Shaping a minibinder against holo-[acyl-carrier-protein] synthase

The target is holo-[acyl-carrier-protein] synthase from Maridesulfovibrio salexigens, an enzyme that attaches a phosphopantetheine arm to acyl carrier protein. The site lies almost entirely on its strands and mixes nonpolar side chains with polar and charged ones.

Target sequence: MIIGLGIDITELDRIKRSLDKYGERFAEKILTPAEIELIPAKNPVPYVAARFAAKEAAVKALGTGFAEGITFHTIEITRLDSGAPQLNFLGKALERSKSMGVEGIHISITHGRDTAAAVVVLEK

Starting binder, 66 residues: DDSDKPYRIKLYPEIINGELKHVHLLIKKGTDPKPMFYLALKSEENAKIVAEYIRKNFGAGPPEYQ

In silico complex, binder last:
């Protein structure tokens, strides 16, 4: 049973402008410490944009937005050995997901020339 | 020429030894050979719900079944 759905599209230029203006402080607001350690040195903008879109989609799927203690840092994107993204809820986001009865979390992330996009699906 | 086409949604059942393993849901934009999104869902019912949600958000045509 589908109990949550979220989609987000983020323009790469928005993320690039924020990174150019605020540097690592912007990345630290969006990414967990583990995610920061994995930022590609050569081309960081698609990486940060993808996680931004994924976390926006995740909180839409939870039905809360970034509210009630749910923040960018309560959602973490890791990679499976296959290279596929895995979404992990932490802290207040984990509590919310448990209260909804979430048993399966599906995420898909893509980027093109000028956008990054993510979809999050929560199954019971 | 699909260069001006909106998003397209495709559903593909994967049946192994007579058992449905996944319904693969792909979202493609225009003629791009790489799908924009890919999800492997456990049932056709769930895949249809997700496809409809994406269709409404992206203005895609009806899902295409294989």
């Amino acid at each position: 049973m589908i109990i949550g759905l979220g989609i987000d599209i983020t323009e790469l230029d928005r993320i690039k402008r924020s990174l150019d203006k605020y540097g690592e402080r912007f990345a630290e607001k969006i990414l967990t410490p583990a995610e920061i350690e994995l930022i590609p040195a050569k081309n960081p903008v698609p990486y940060v944009a993808a996680r931004f879109a994924a976390k926006e989609a995740a909180v839409k799927a939870l039905g809360t937005g970034f509210a009630e203690g749910i923040t960018f840092h309560t959602i973490e994107i890791t990679r499976l050995d296959s290279g596929a993204p895995q979404l992990n809820f932490l802290g207040k986001a984990l509590e919310r997901s448990k209260s909804m009865g979430v048993e399966g979390i599906h995420i898909s992330i893509t980027h093109g020339r000028d956008t990054a996009a993510a979809v999050v699906v929560l199954e019971k | 020429d699909d260069s001006d086409k909106p998003y397209r949604i495709k559903l593909y059942p994967e049946i192994i030894n007579g058992e449905l393993k996944h319904v693969h849901l792909l979202i493609k934009k225009g003629t791009d050979p790489k799908p924009m999104f890919y999800l492997a869902l456990k049932s056709e019912e769930n895949a249809k719900i997700v496809a409809e949600y994406i269709r409404k958000n992206f203005g895609a045509g009806p899902p295409e079944y294989q």

However plausible they look, all structures and binding effects here are computed, not measured. Each round makes replacements in the parent, the best binder so far. Target residues are always marked as such; all others are the binder's.

Q: Round 1 makes H to A at position 24, in strand 2, and T to P at position 31, in a loop. Neither old residue steadily touches the target. Is it correct to say this variant is predicted to outperform the parent?

A: Correct, by a wide margin, and it becomes the parent. Neither new residue makes steady contact, but L39 gains target I107 and V121, and L41 gains target E123. The effect may be indirect, through the binder's fold, and neither replacement can be credited alone.

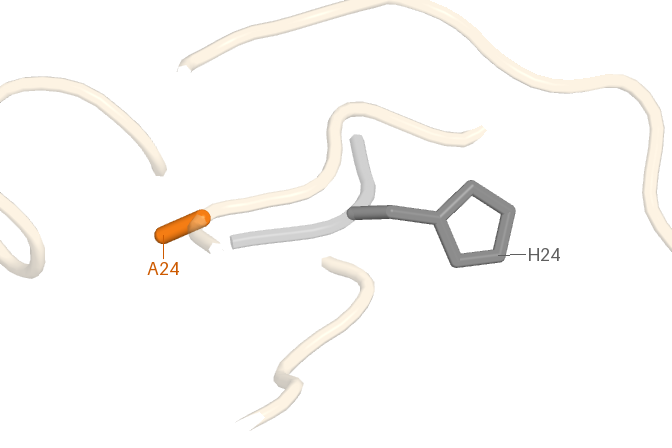
H to A at position 24, with the old side chain gray and the new orange; target residues, otherwise blue, are too distant to appear. In every panel, a dashed line is a polar contact in that particular model; the text goes by what most predictions agree on, which may be fewer bonds.

Q: Y38, in strand 3, makes a backbone hydrogen bond to target S108. Does Y to Q at position 38 improve predicted recognition?

A: No, modelled recognition is about the same, and the parent stays. Glutamine keeps the bond, which probably depends little on the side chain.

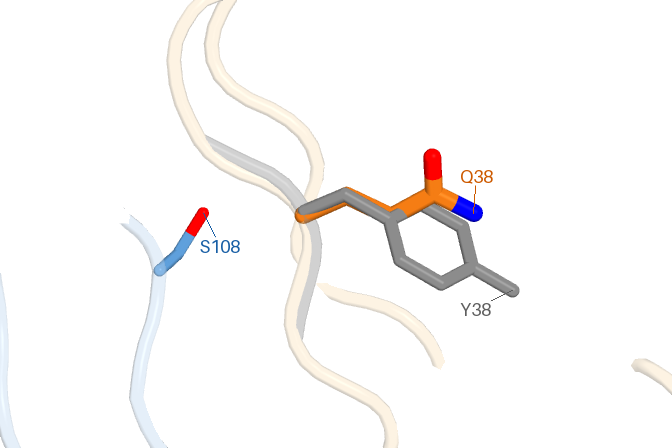
Y to Q at position 38, beside target S108.

Q: F37, in strand 3, rests against target S108, T110, A117, A118 and V119. Is predicted binding worse or better with F to L at position 37?

A: Worse. Leucine picks up target I109 but loses target A117 and A118, suggesting that it cannot span the patch the ring covers.

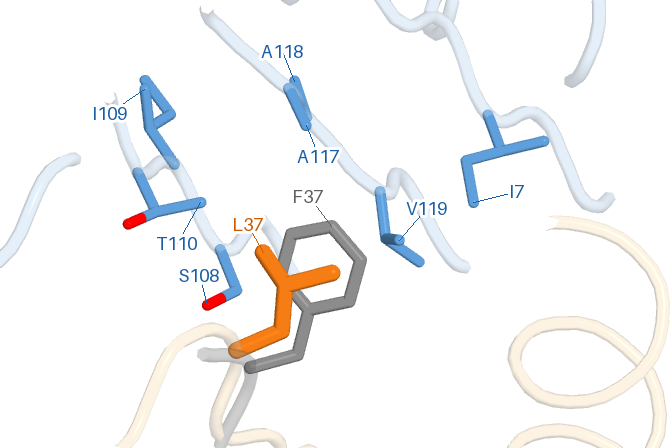
F to L at position 37, with target S108, T110 and A117 to V119.

Q: M36 touches target T110, beside the F37 patch. With M to N at position 36 and F to Y at position 37, would modelled binding get stronger?

A: No, it is predicted to weaken sharply. N36 hydrogen-bonds to target T110 and Y37 to the backbone of target A118, while L39 loses target I107. Burying polar groups may cost more than these bonds repay, though each replacement's share is unknown.

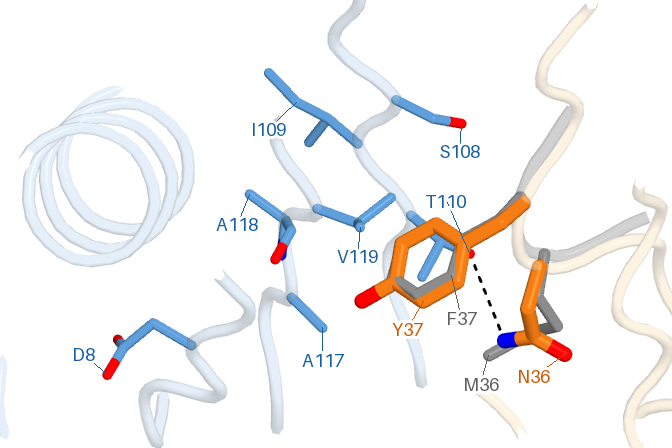
M to N at position 36 and F to Y at position 37, near target T110 and A118.

Q: Y53, in the helix, lies across target L5, G6 and I7, hydrogen-bonding to the last one's backbone. Is Y to I at position 53 expected to outperform the parent?

A: No, it underperforms in the prediction. Isoleucine touches only target L5, and probably misses both the ring's reach and its hydrogen bond.

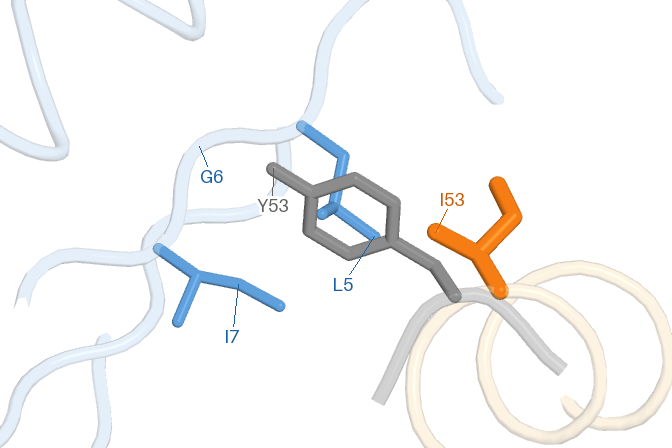
Y to I at position 53, with target L5, G6 and I7.

Q: V50, in the helix, sits against target I2 and V121. Does V to I at position 50 confer better predicted recognition?

A: No, computed recognition worsens greatly. Isoleucine adds target L5, but L39 loses target V121, L41 loses target E123, and K42 loses its salt bridge to target E103. The extra carbon may wedge a snug interface apart.

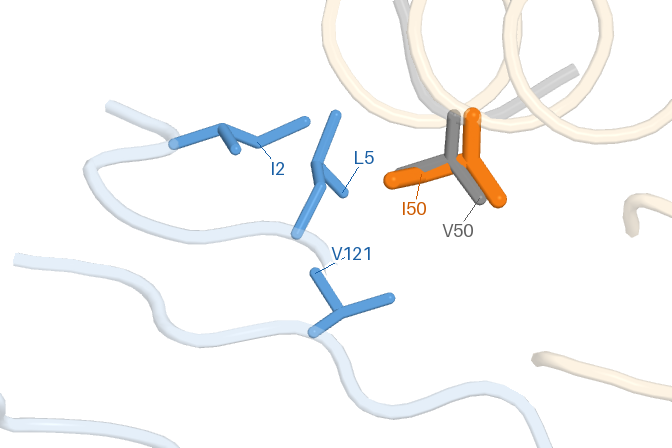
V to I at position 50, with target I2, L5 and V121.

Q: M36 touches target T110, while loop residue K42 pairs with target E103 and hydrogen-bonds to target E123 and K124. Is modelled binding worse or better with M to N at position 36 and K to N at position 42?

A: Worse. N36 makes a backbone hydrogen bond to target T110 but no longer packs there, and N42 holds only target E123. The lost salt bridge, the lost packing or both may be responsible.

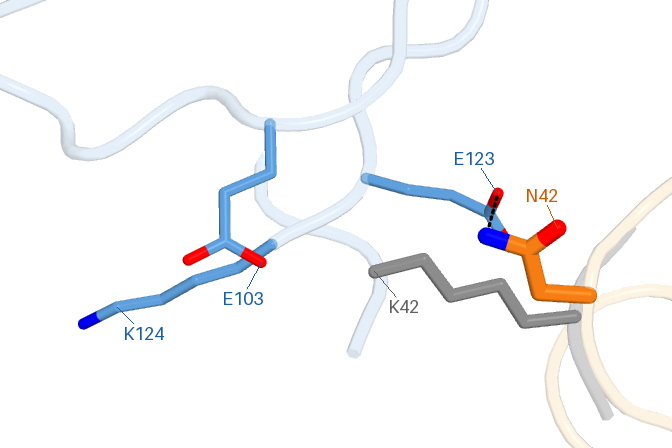
K to N at position 42, with target E103, E123 and K124.

Q: N46, in the helix, touches target M1 and I2 and hydrogen-bonds to target E123; Y53 covers target L5 to I7. Would N to K at position 46 with Y to S at position 53 strengthen predicted binding?

A: No, the prediction is far weaker, and the binder cannot be placed reliably. Losing the ring plausibly contributes, but there are no trustworthy contacts to confirm it.

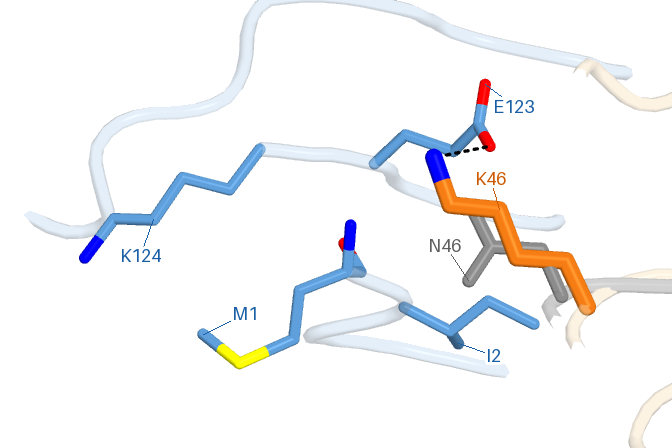
N to K at position 46, with target M1, I2 and E123.

Q: L39, in strand 3, meets target H106, I107, S108, V119 and V121; N46 meets target M1, I2 and E123. Is L to F at position 39 with N to G at position 46 predicted to outperform the parent?

A: No, performance is on par, and the parent stays. F39 keeps the same partners, while G46 only grazes target I2. Either the asparagine is dispensable or the larger ring offsets its loss.

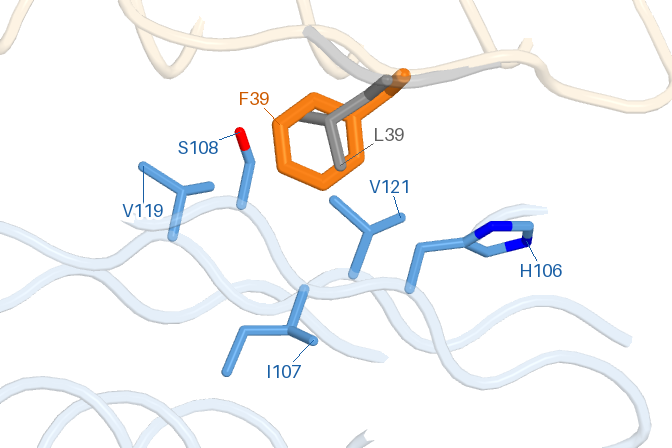
L to F at position 39, with target H106 to S108, V119 and V121.

Q: F37 covers the patch around target A118, and L41, in strand 3, leans on target H106 and E123. Does F to Y at position 37 with L to N at position 41 improve modelled recognition?

A: No, it is predicted to worsen greatly, with no dependable arrangement of the complex. Both replacements add polarity at packing positions, and either could be at fault.

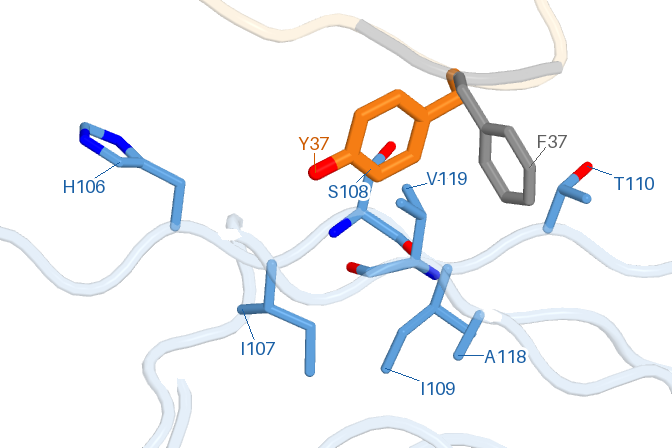
F to Y at position 37, overlaid on the parent's pose near target S108, T110 and V119.

Q: L41 contacts target H106 and E123. Is predicted binding worse or better with L to E at position 41 alone?

A: Far worse, and the binder's placement becomes uncertain. A likely reason is that glutamate trades nonpolar packing for a negative charge beside target E123.

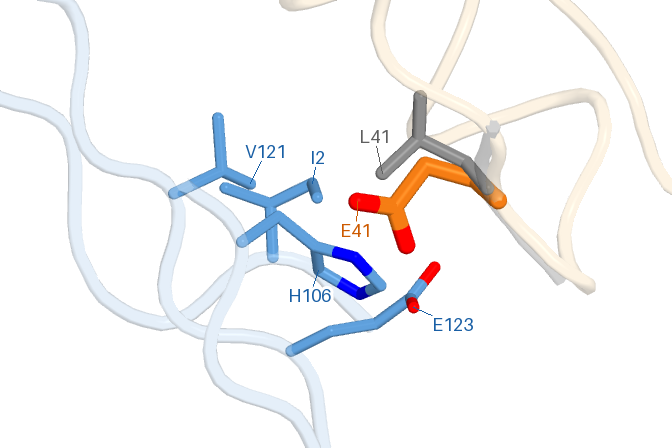
L to E at position 41, overlaid on the parent's pose near target H106 and E123.

Q: F37 spans target S108, T110 and A117 to V119. If the binder carried F to W at position 37, would computed binding get stronger?

A: No, it is expected to weaken. Tryptophan adds target I7 and I109 and hydrogen-bonds to the backbone of target S108 and A117, while L39 loses target I107. Its bulk may strain the fit, but the contacts alone do not explain the decline.

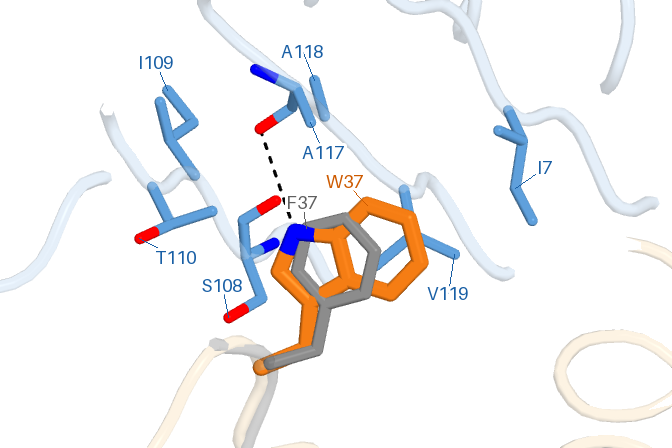
F to W at position 37, with target I7, S108 to T110 and A117 to V119.

Q: M36 and F37 share target T110, and the ring extends to target A117 and A118. Is M to I at position 36 with F to L at position 37 expected to beat the parent?

A: No, it is predicted to fall far behind. I36 keeps target T110, L37 again misses both target alanines, and L41 and K42 lose contacts. The drop exceeds that with leucine alone, so the branched isoleucine probably adds harm in this pairing.

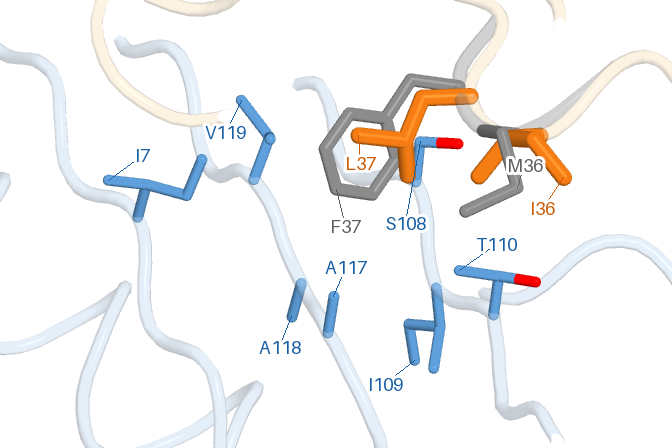
M to I at position 36 and F to L at position 37, near target T110, A117 and A118.

Q: F37 touches polar target S108 and T110 as well as nonpolar target A117 to V119. Does F to H at position 37 improve predicted recognition?

A: No, modelled recognition worsens. Histidine hydrogen-bonds to both polar residues but loses target A118, and Y38 loses its backbone bond to target S108. The patch seems to prefer a nonpolar ring.

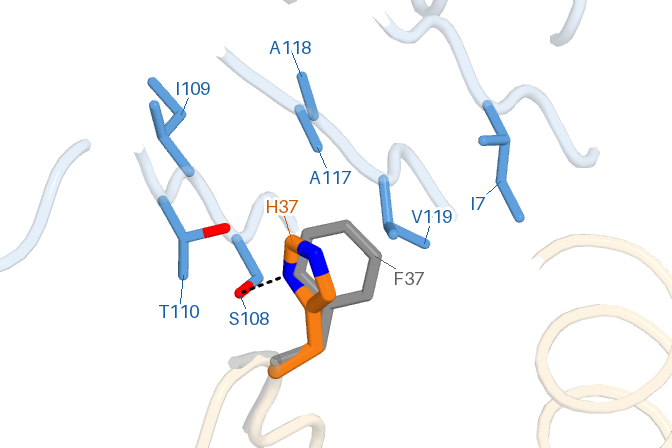
F to H at position 37, with target S108, T110 and A118.

Q: M36 rests on target T110, and N46 hydrogen-bonds to target E123. Is computed binding worse or better with M to L at position 36 and N to D at position 46?

A: Much worse. L36 keeps its contact, but D46 loses target M1 and the hydrogen bond, and sits close to the like charge of target E123. Repulsion is a likely cause, although the aspartate is not tested alone.

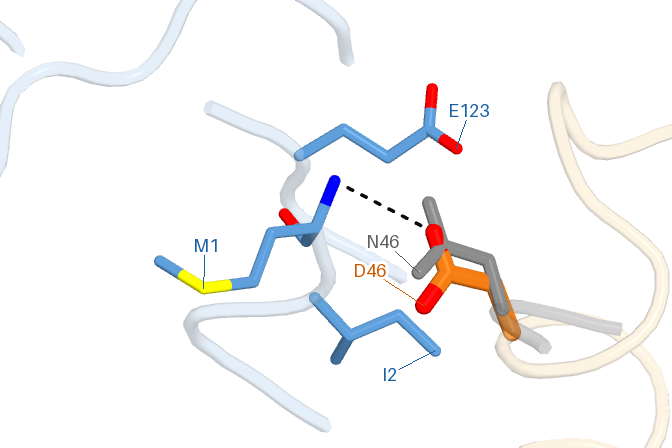
N to D at position 46, with target M1, I2 and E123.

Q: N57, in the helix, lies against target I7. Would N to P at position 57 make predicted binding stronger?

A: Yes, it is predicted to strengthen, and this variant becomes the parent. Proline only brushes target I7, F58 leaves that residue, and L39 loses target I107. However, K34 hydrogen-bonds to the backbone of target H111, M36 adds a backbone bond to target T110, and I54 reaches target V119. Proline may reshape the helix and so reseat the binder.

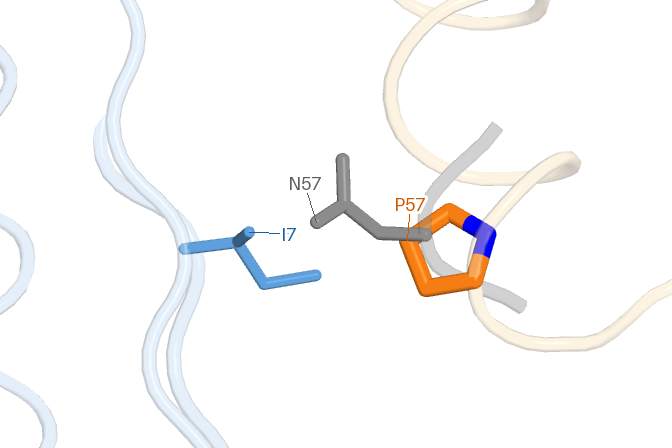
N to P at position 57, beside target I7.

Q: N46 now hydrogen-bonds to target M1 and E123, and V50 touches target I2 and V121. Is N to D at position 46 with V to K at position 50 predicted to outperform the parent?

A: No, it underperforms badly, and no reliable complex emerges. Aspartate may repel target E123, while lysine would put a long, charged side chain into a tight nonpolar spot.

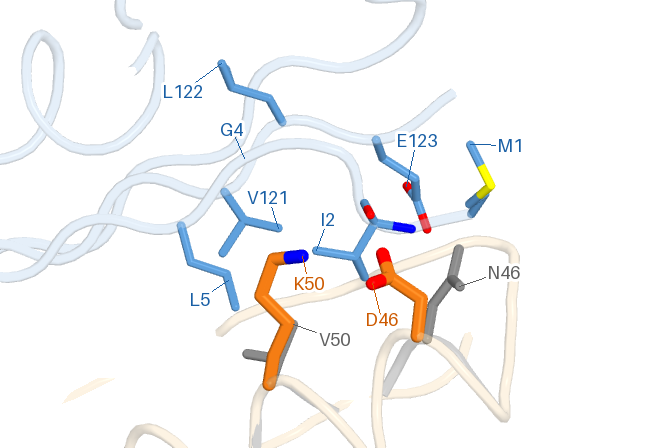
N to D at position 46 and V to K at position 50, overlaid on the parent's pose near target I2, V121 and E123.

Q: I49, in the helix, touches target I2. Does I to Q at position 49 confer improved recognition in the model?

A: No, predicted recognition is essentially unaffected, and the parent stays. Glutamine keeps the contact, suggesting an edge position that tolerates polarity.

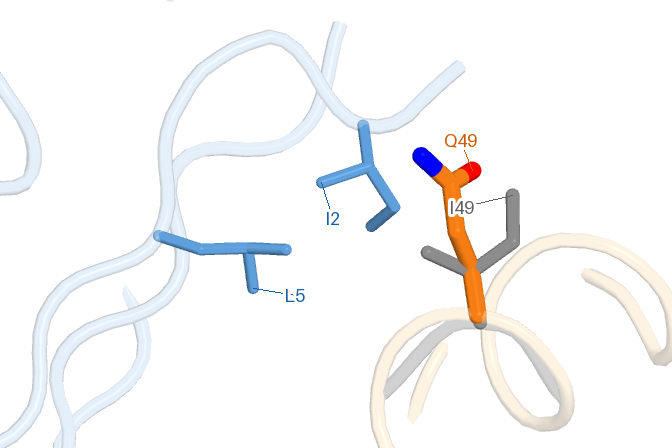
I to Q at position 49, with target I2 and L5.

Q: L41 still leans on target H106 and E123. Is predicted binding worse or better with L to V at position 41?

A: Neither, so the parent stays. Valine keeps both partners; L39 regains target I107 while V50 loses target I2. A smaller nonpolar side chain apparently suffices.

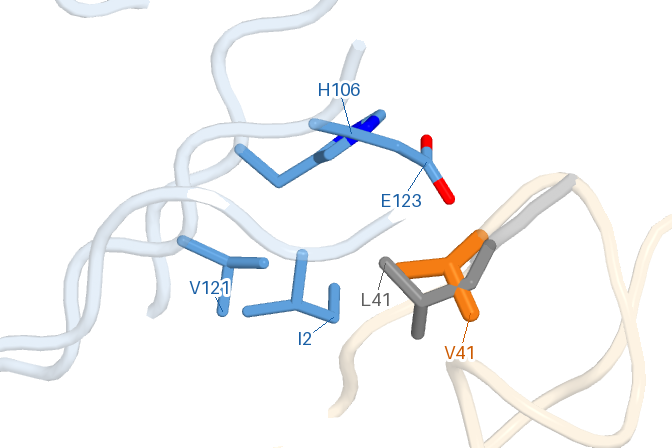
L to V at position 41, with target H106 and E123.

The best design comes from round 16 and carries H to A at position 24, T to P at position 31 and N to P at position 57. It is predicted to bind far better than the start, with a confidently modelled interface.

Final sequence: DDSDKPYRIKLYPEIINGELKHVALLIKKGPDPKPMFYLALKSEENAKIVAEYIRKPFGAGPPEYQ

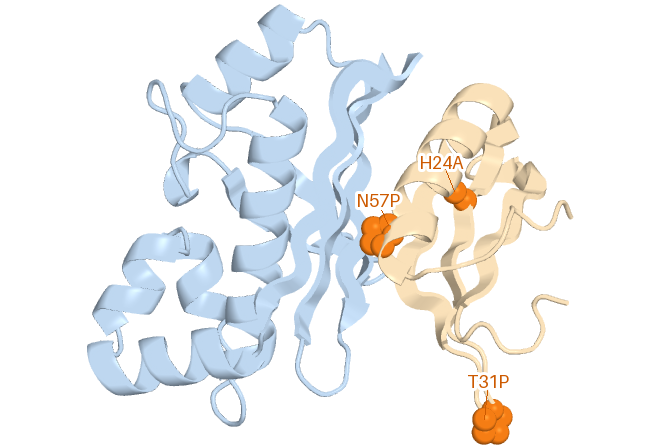
The final complex, with the target pale blue, the binder pale orange and the replaced side chains as orange spheres.

The predictions favor a binder whose strand 3 hydrogen-bonds through its backbone to target S108 and T110, while its helix covers target I2 and L5 to I7. The gains come from replacements with little or no direct contact, so positions that may adjust the binder's shape deserve attention.

At the interface, they favor phenylalanine at 37 over smaller, larger or more polar options, compact valine at 50 and tyrosine at 53. Positions 39 and 41 suit nonpolar side chains, with some apparent freedom in size. Methionine at 36, lysine at 42 near target E103 and an uncharged residue at 46 look preferable, though only paired replacements support this. Positions 38 and 49 accept glutamine. The predictions argue against negative charge near target E123, extra bulk at 50, and trading nonpolar packing for side-chain hydrogen bonds.